Minibinder design against a gammaproteobacterial HEAT repeat domain-containing protein

Target sequence: MLKAMYKIFDNCISDFIYEREASDYWYDCAILESTKILKQFNDNDWLLLLSNLKDKSIFWKKRLIECLGDLHNKYELEVILEIIDTSDEDLFVSCVDSLRLLDLTSLNNLQKEKLLLKSQVCLKKASSPVKLVLEEIMKKLM

Starting binder sequence: DFERRARELLELIEVIEEAFFEASQSGSSSSSASISRATFRLYRRAVQRLRDLYEENGVPPPR

A model of the two together, with the target as the first chain:
Amino acid sequence: MLKAMYKIFDNCISDFIYEREASDYWYDCAILESTKILKQFNDNDWLLLLSNLKDKSIFWKKRLIECLGDLHNKYELEVILEIIDTSDEDLFVSCVDSLRLLDLTSLNNLQKEKLLLKSQVCLKKASSPVKLVLEEIMKKLM
Amino acid sequence: DFERRARELLELIEVIEEAFFEASQSGSSSSSASISRATFRLYRRAVQRLRDLYEENGVPPPR
Repeated sequence: MLKAMYKIFDNCISDFIYEREASDYWYDCAILESTKILKQFNDNDWLLLLSNLKDKSIFWKKRLIECLGDLHNKYELEVILEIIDTSDEDLFVSCVDSLRLLDLTSLNNLQKEKLLLKSQVCLKKASSPVKLVLEEIMKKLM
Repeated sequence: DFERRARELLELIEVIEEAFFEASQSGSSSSSASISRATFRLYRRAVQRLRDLYEENGVPPPR
């Protein structure tokens, strides 16, 4: 194991974690490359990612979240749930946007209650697009 | 399930474009600018995902 795919992913997105807003290059090009790397993750790569999450910056987590939703694996929900307990409202909205694409039937009642409550708080001041995203996830949680 | 996902992405894009247009018509305020940043992020992300969905399914290039 000379080089884990996790390390390749970490290196790939490290160029995009220093700016408040992701660049056009991220959305046009780099997100595709990063997502392809995630599709090659084995179980060990996902466990490495999960074990290192708490030490990652908000911007690292935002880039990761933008790559999730369509990988069709069991780790996506677990990763998002690890990140979604954040005080950063922008990151929370990004997590909800990714969750919209996932099967949520495995969530327990505590997880659902926390998500509903936080979504309701965000909804009070949400713009129309953010409101749409929040209302859709709240519908799935009920 | 290409059709459902495409419809969901297009709906979000339409809502975002309407919100952006309305914000530009009512002038600029600090609160509008803040919401616009989150709105732009959701927009860029939705456009990128729609492009990828079309390419995966052999449909014409994204707009």

All structures and outcomes described here come from computational predictions assessed at the binding interface, and none is measured.

1. I35F/L42F is predicted to be an affinity-reducing change. In the starting design, both residues lie on the binder's second helix, I35 against target S127 and L42 against target D97, P129, V130 and V133. The mutant cannot be placed reliably on the target. The rings may be too bulky, though neither is tested alone. The starting design remains the current lead.

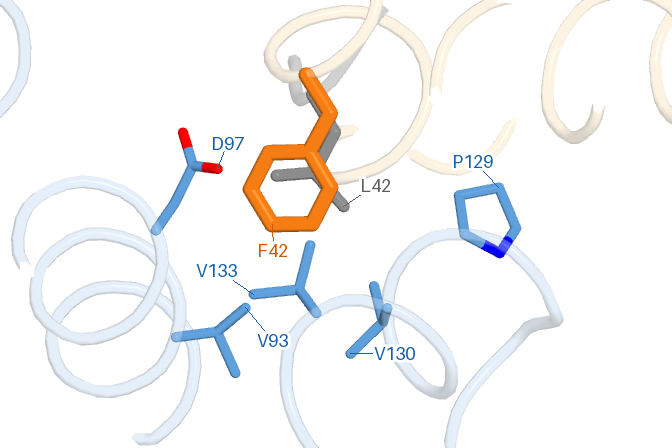
L42F beside target V93, D97, P129, V130 and V133, with the old side chain gray, the new one orange and target residues blue. Throughout, dashed lines are the polar contacts of just the one model drawn; only those that persist from model to model count as bonds in the text.

2. With Q48V, the binder is modelled to bind about as strongly as the current lead. Both side chains rest against target I31 from the second helix, which suggests that this nonpolar contact has no need of the glutamine amide. The mutation is not kept.

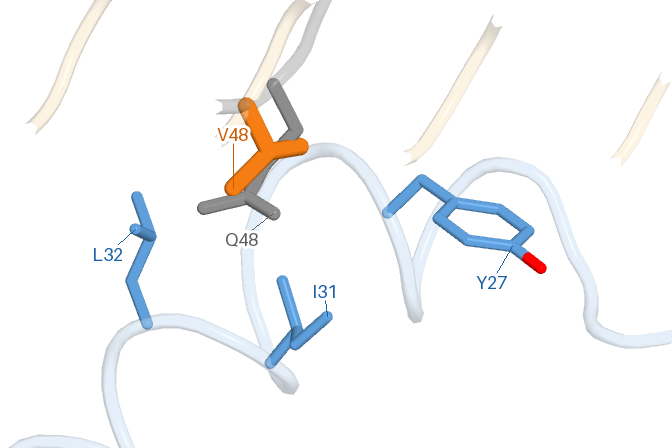
Q48V with target Y27, I31 and L32.

3. With V15A/S31G, binding is expected to stay roughly level. Binder V15, on the first helix, lies against target P129 and L132, which the shorter alanine only grazes. Binder position 31 is in a loop and makes no lasting contact as either residue. Some thinning of the packing here seems tolerable, but neither mutation is kept.

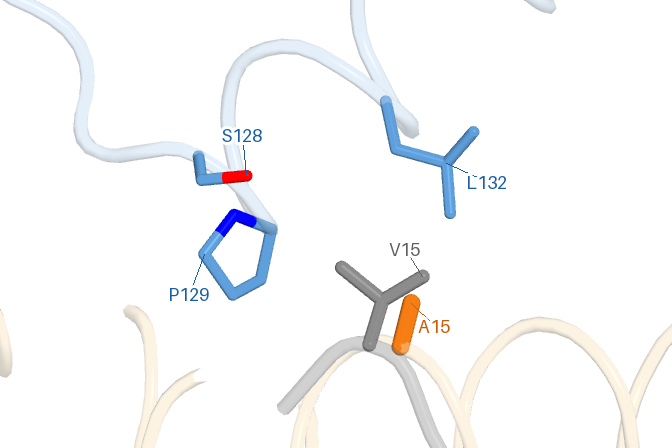
V15A with target S128, P129 and L132.

4. After R5H/I16F/R37N/R44K, predicted affinity is lower. In the current lead, binder R5 forms a salt bridge with target D70, I16 touches target P129, R37 pairs with target E21, and R44 pairs with target D24 and D28 while lying against Y27. The mutant has no dependable bound model. Losing several arginines from an acidic surface is a plausible cause, but the individual effects cannot be separated.

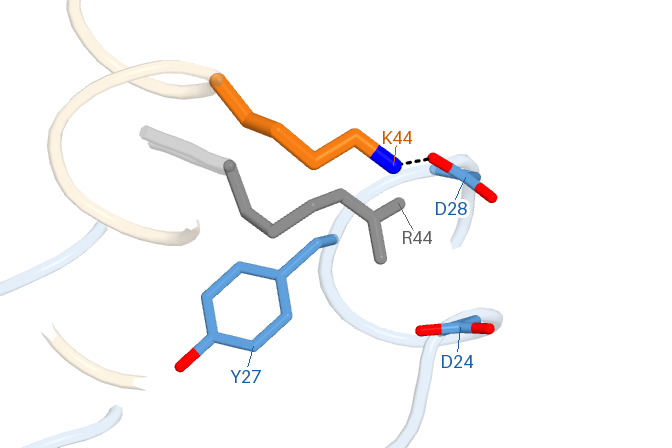
R44K with target D24, Y27 and D28.

5. I16V/R41T should bind more tightly than the current lead, according to the prediction. Valine preserves the first helix's contact with target P129. On the second helix, binder R41 forms salt bridges with target E21 and D90 but also sits near the positive K62 and R63. Threonine gives up those bridges and instead touches and hydrogen-bonds to target K62. Relief of repulsion may explain the gain, although the valine could contribute. Both mutations enter the current lead.

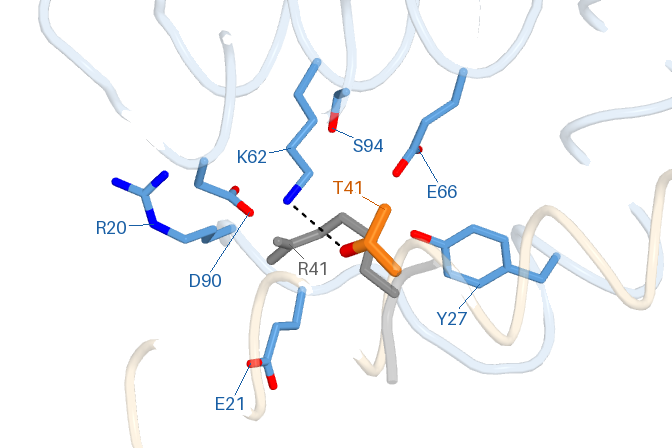
R41T with target R20, E21, Y27, K62, E66, D90 and S94.

6. E8Q/V15A/F40Y/L42F is computed to reduce affinity. Binder Q8 replaces a repulsion from target E136 with a hydrogen bond, and Y40 gains one to target D24. F42 touches the same residues as leucine, while A15 retains target P129 but loses S128 and L132. Elsewhere, binder T41 loses its hydrogen bond to target K62, and binder R45 loses those to the backbone of target I65 and S94. Disturbing these central bonds may outweigh the additions, though no single mutation can be blamed.

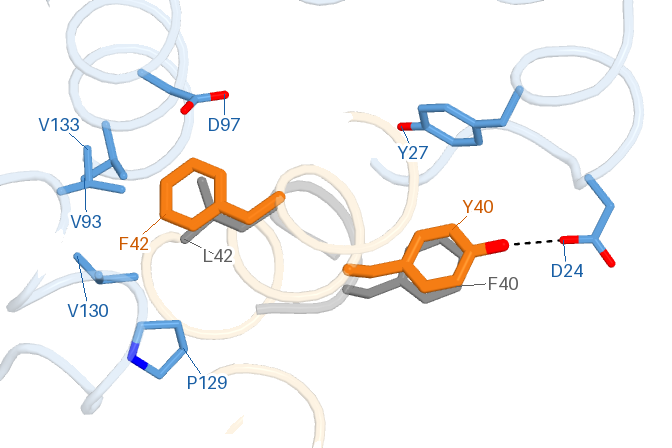
L42F and F40Y with target D24, Y27, V93, D97, P129, V130 and V133.

7. The F40W mutant is predicted to bind about as strongly as the current lead. Binder F40, on the second helix, does not consistently reach the target, whereas the larger tryptophan meets target E21. This contact with a charged side chain apparently adds little, and F40 stays.

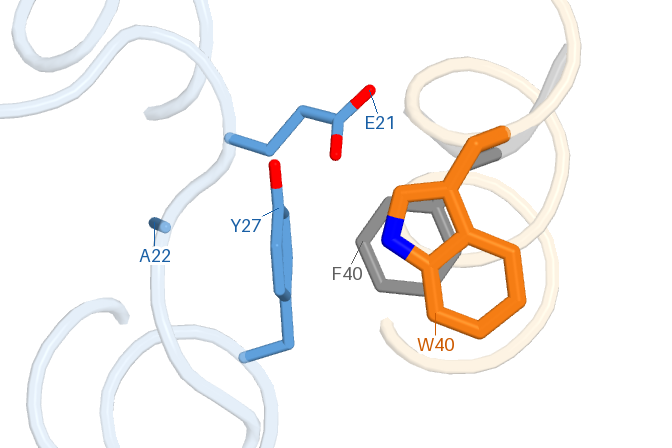
F40W with target E21, A22 and Y27.

8. With T41F, binding is expected to decrease. The ring exchanges threonine's hydrogen bond to target K62 for contacts with target Y27, I31 and E66. Binder R37 and R44 find new interactions, but binder R5 loses its salt bridge to target D70 and binder A19 leaves target P129. The bulky side chain seems to shift the binder at the first helix's expense, so T41 stays.

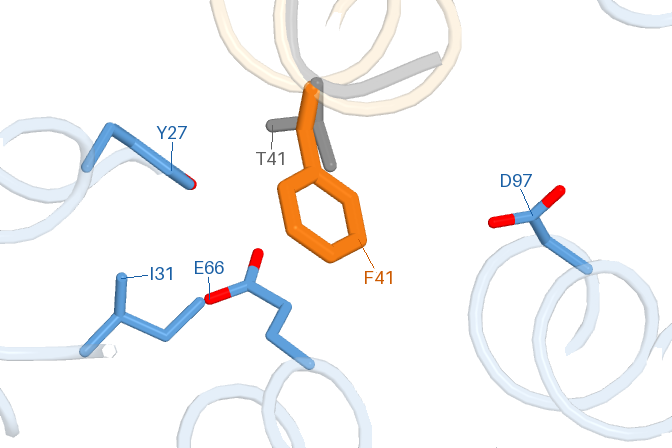
T41F with target Y27, I31, E66 and D97, the old binder laid onto the new pose.

9. After L12I/A38L, modelled affinity is lower. On the first helix, binder position 12 moves from target P129 and V133 to R100 and L132. On the second, L38 presses against target D90, V93 and V130, where alanine only brushes the surface. Binder T41 switches its hydrogen bond from target K62 to Y27, and binder A19 and Q48 lose their packing. The leucine may wedge the partners out of register, but its effect is not isolated.

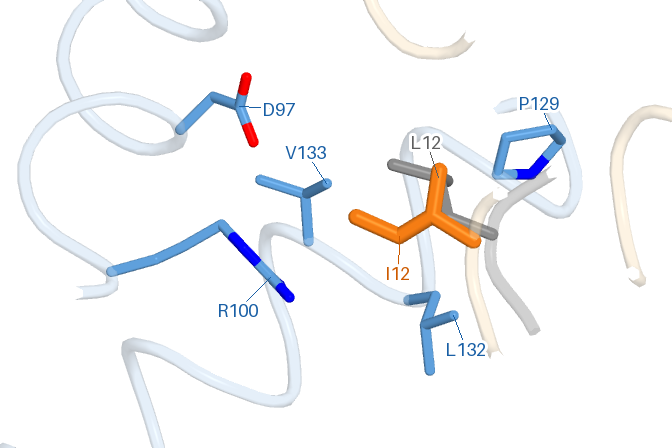
L12I with target D97, R100, P129, L132 and V133.

10. Q48V, now on the I16V/R41T background, is predicted to bind about as well as the current lead. Valine touches target Y27 as well as I31, and binder R49 gains a hydrogen bond to the backbone of target D97. These additions bring no clear benefit, and the mutation is not kept.

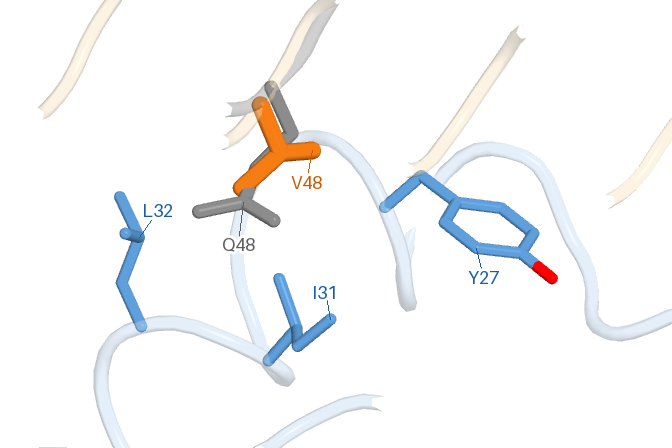
Q48V with target Y27, I31 and L32.

11. A19H is predicted to be an affinity-enhancing change. Both residues meet target P129 from the first helix, and no new partner appears. A histidine ring can cover more of a proline than a methyl group can, so fuller packing is a reasonable inference. H19 joins the current lead.

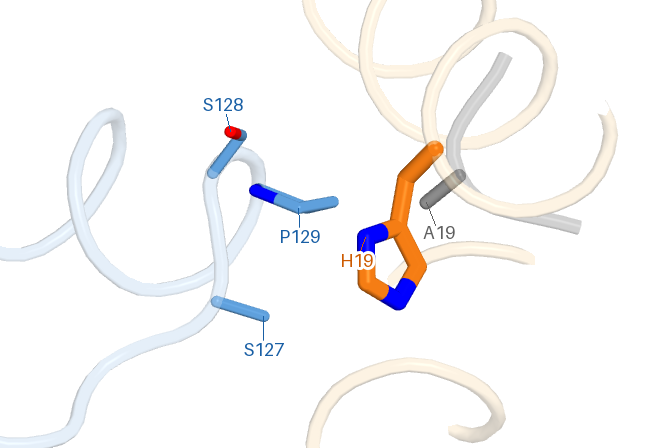
A19H with target S127, S128 and P129.

12. With S36E, the binder is computed to bind more strongly than the current lead. Neither residue holds a persistent target contact at this second-helix position, and the backbone of binder A38 loses a hydrogen bond to target D90. The contacts do not explain the gain, although glutamate generally favors a helix more than serine does. E36 is carried forward.

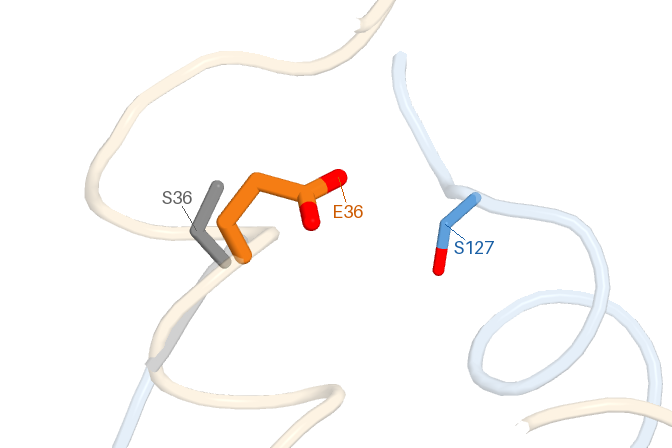
S36E with target S127.

13. With R5F, binding is expected to fall sharply. Phenylalanine cannot reproduce the first-helix salt bridge between binder R5 and target D70, and no reliable bound arrangement emerges. This single mutation suggests that the charge pair is an important anchor, consistent with the earlier mutant containing R5H. R5 stays.

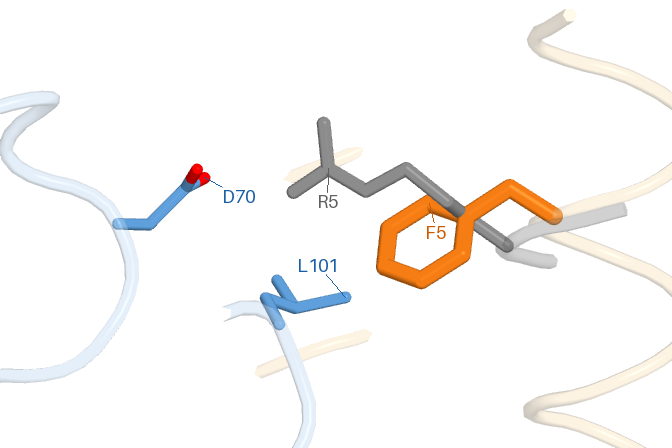
R5F with target D70 and L101, the mutant laid onto the earlier design's pose.

14. After E36K/R37L/R45K/R49K, predicted affinity is lower. Binder position 36 still makes no regular contact, L37 lies against target R20, E21 and D90, and position 49 moves its salt bridge from target D97 to D70. Binder K45 retains arginine's interactions with the side chains of target D97 and S98 but loses the hydrogen bonds to the backbone of I65, E66, L68 and S94. Lysine's amine probably cannot span what a guanidinium group can, though the other mutations may share the cost.

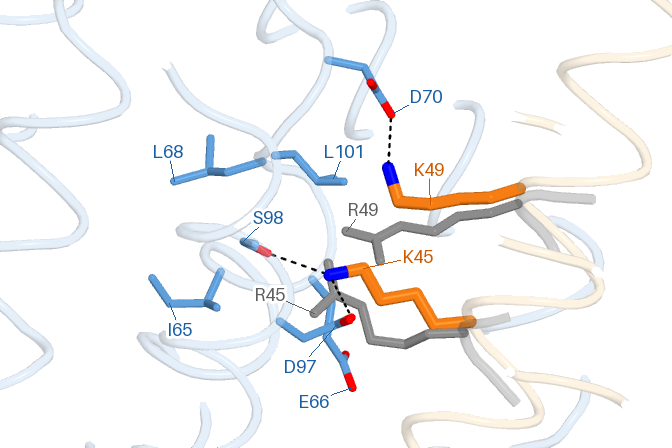
R45K and R49K with target I65, E66, L68, D70, D97, S98 and L101.

15. D52E should bind about as well as the current lead in the model. The longer side chain, late in the second helix, settles against target L32, which aspartate scarcely reaches. A carboxylate offers a leucine little, which may be why nothing is gained. D52 stays.

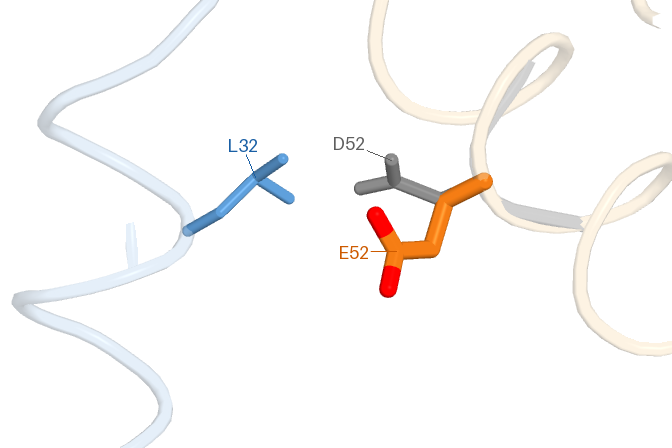
D52E with target L32.

16. E8Q/R45P is predicted to reduce affinity greatly. Binder position 8 trades a marginal contact with target R100 for a hydrogen bond to E136. Binder P45 touches target Y27 and E66 but loses all of arginine's hydrogen bonds and its salt bridge to D97, and binder R49 also lets go of target D97. Proline tends to disrupt a helix as well, making it the likelier cause, although it is not tested alone.

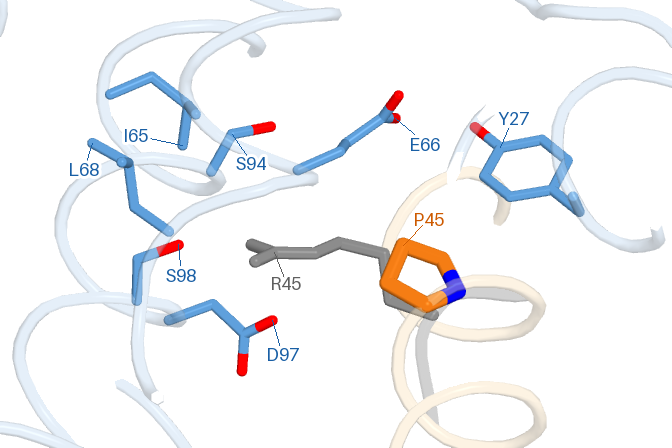
R45P with target Y27, I65, E66, L68, S94, D97 and S98.

17. The R37P mutant is modelled to bind more weakly than the current lead. Proline removes a repulsion from target R20 and touches both R20 and E21. Some neighbors gain contacts, but binder S34 loses its hydrogen bond to target E89 and binder I35 pulls away from target A126 and S127. Proline may distort the start of the second helix, and R37 stays.

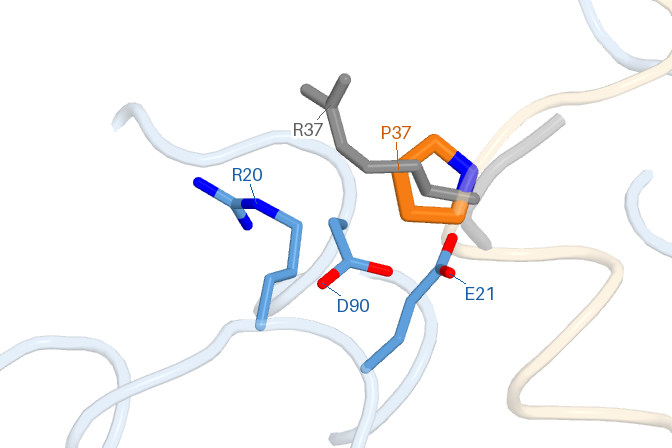
R37P with target R20, E21 and D90.

18. With L42K/R45N, binding is expected to decrease. The binder adopts a different pose, in which K42 has no stable partner and N45 touches target E21 and hydrogen-bonds to Y27. Leucine's packing against target V93, D97, P129, V130 and V133 is gone, as is the arginine's network. A charge in a mostly nonpolar site and a side chain too short for that network could each be responsible.

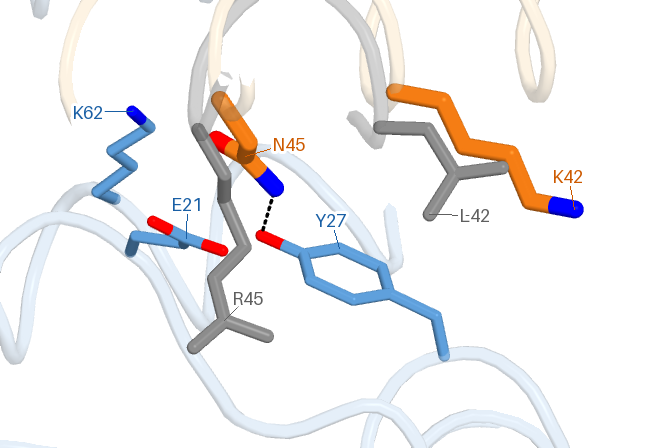
R45N and L42K with target E21, Y27 and K62, the old binder laid onto the new pose.

19. After E14A/S26R/F40M/Q48V, predicted affinity is higher. Binder positions 14 and 26 on the first helix and 40 on the second make no sustained target contact before or after. V48 lies against target Y27 as well as I31. Binder R37 now touches target E21, R49 gains a hydrogen bond to the backbone of target D97, and R45 rests against target D97 while losing its backbone bond to E66. Q48V alone is neutral on earlier backgrounds, so the contacts do not establish the source of the gain. All these mutations are kept.

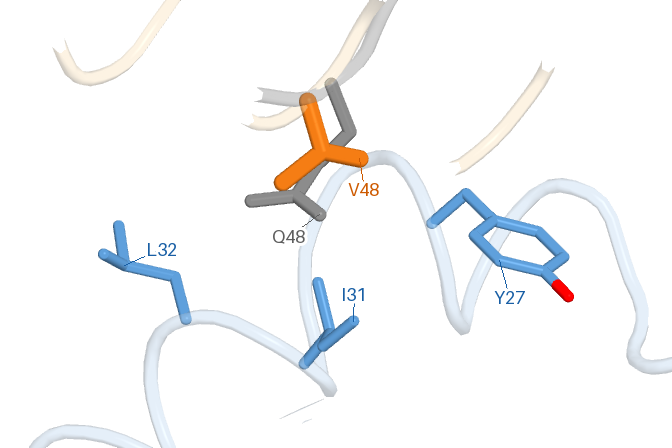
Q48V with target Y27, I31 and L32.

The best design overall carries E14A/I16V/A19H/S26R/S36E/F40M/R41T/Q48V. It is predicted to bind far better than the starting design, and its interface is modelled with confidence.

Final binder sequence: DFERRARELLELIAVVEEHFFEASQRGSSSSSASIERATMTLYRRAVVRLRDLYEENGVPPPR

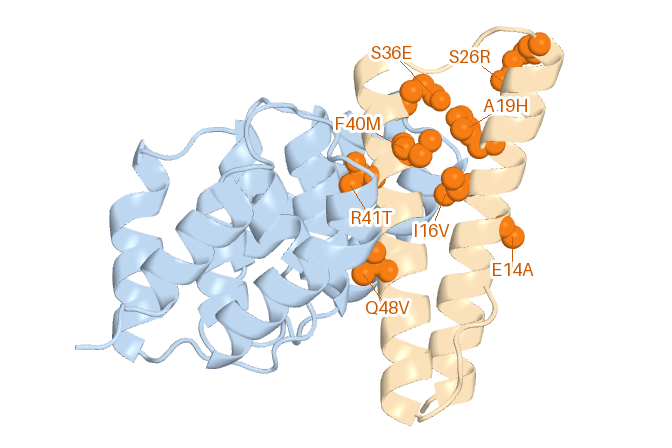
The whole final complex, with the target pale blue, the binder pale orange and side chains that differ from the start as orange spheres.

The predictions favor arginines against this target's acidic sites. Binder R5 pairs with target D70, and replacing it alone with phenylalanine is very costly. Binder R45 reaches target D97, S98 and the backbone of I65, L68 and S94, and every mutant that replaces it fares worse, though always with other mutations present. Binder R44 and R49 add salt bridges to target D24 and D97.

They also favor close packing around target P129, supplied by binder L12, V15, V16, H19, T39 and L42, with histidine preferred to alanine at 19. Leucine suits position 42, where it also meets target V93, V130 and V133. Beside target K62, a small polar residue such as threonine suits binder position 41. Glutamate is preferred to serine at binder 36 despite making no lasting contact, while 40, 48 and 52 tolerate some variation.

The changes to avoid are an aromatic ring at binder 5 or 41 and proline at 37. On the weaker evidence of combined mutations, the predictions also disfavor extra bulk at 35, 38 or 42, a charge at 42, and any replacement of R45. A new contact is a poor guide by itself, since several mutants gain one while losing established contacts elsewhere.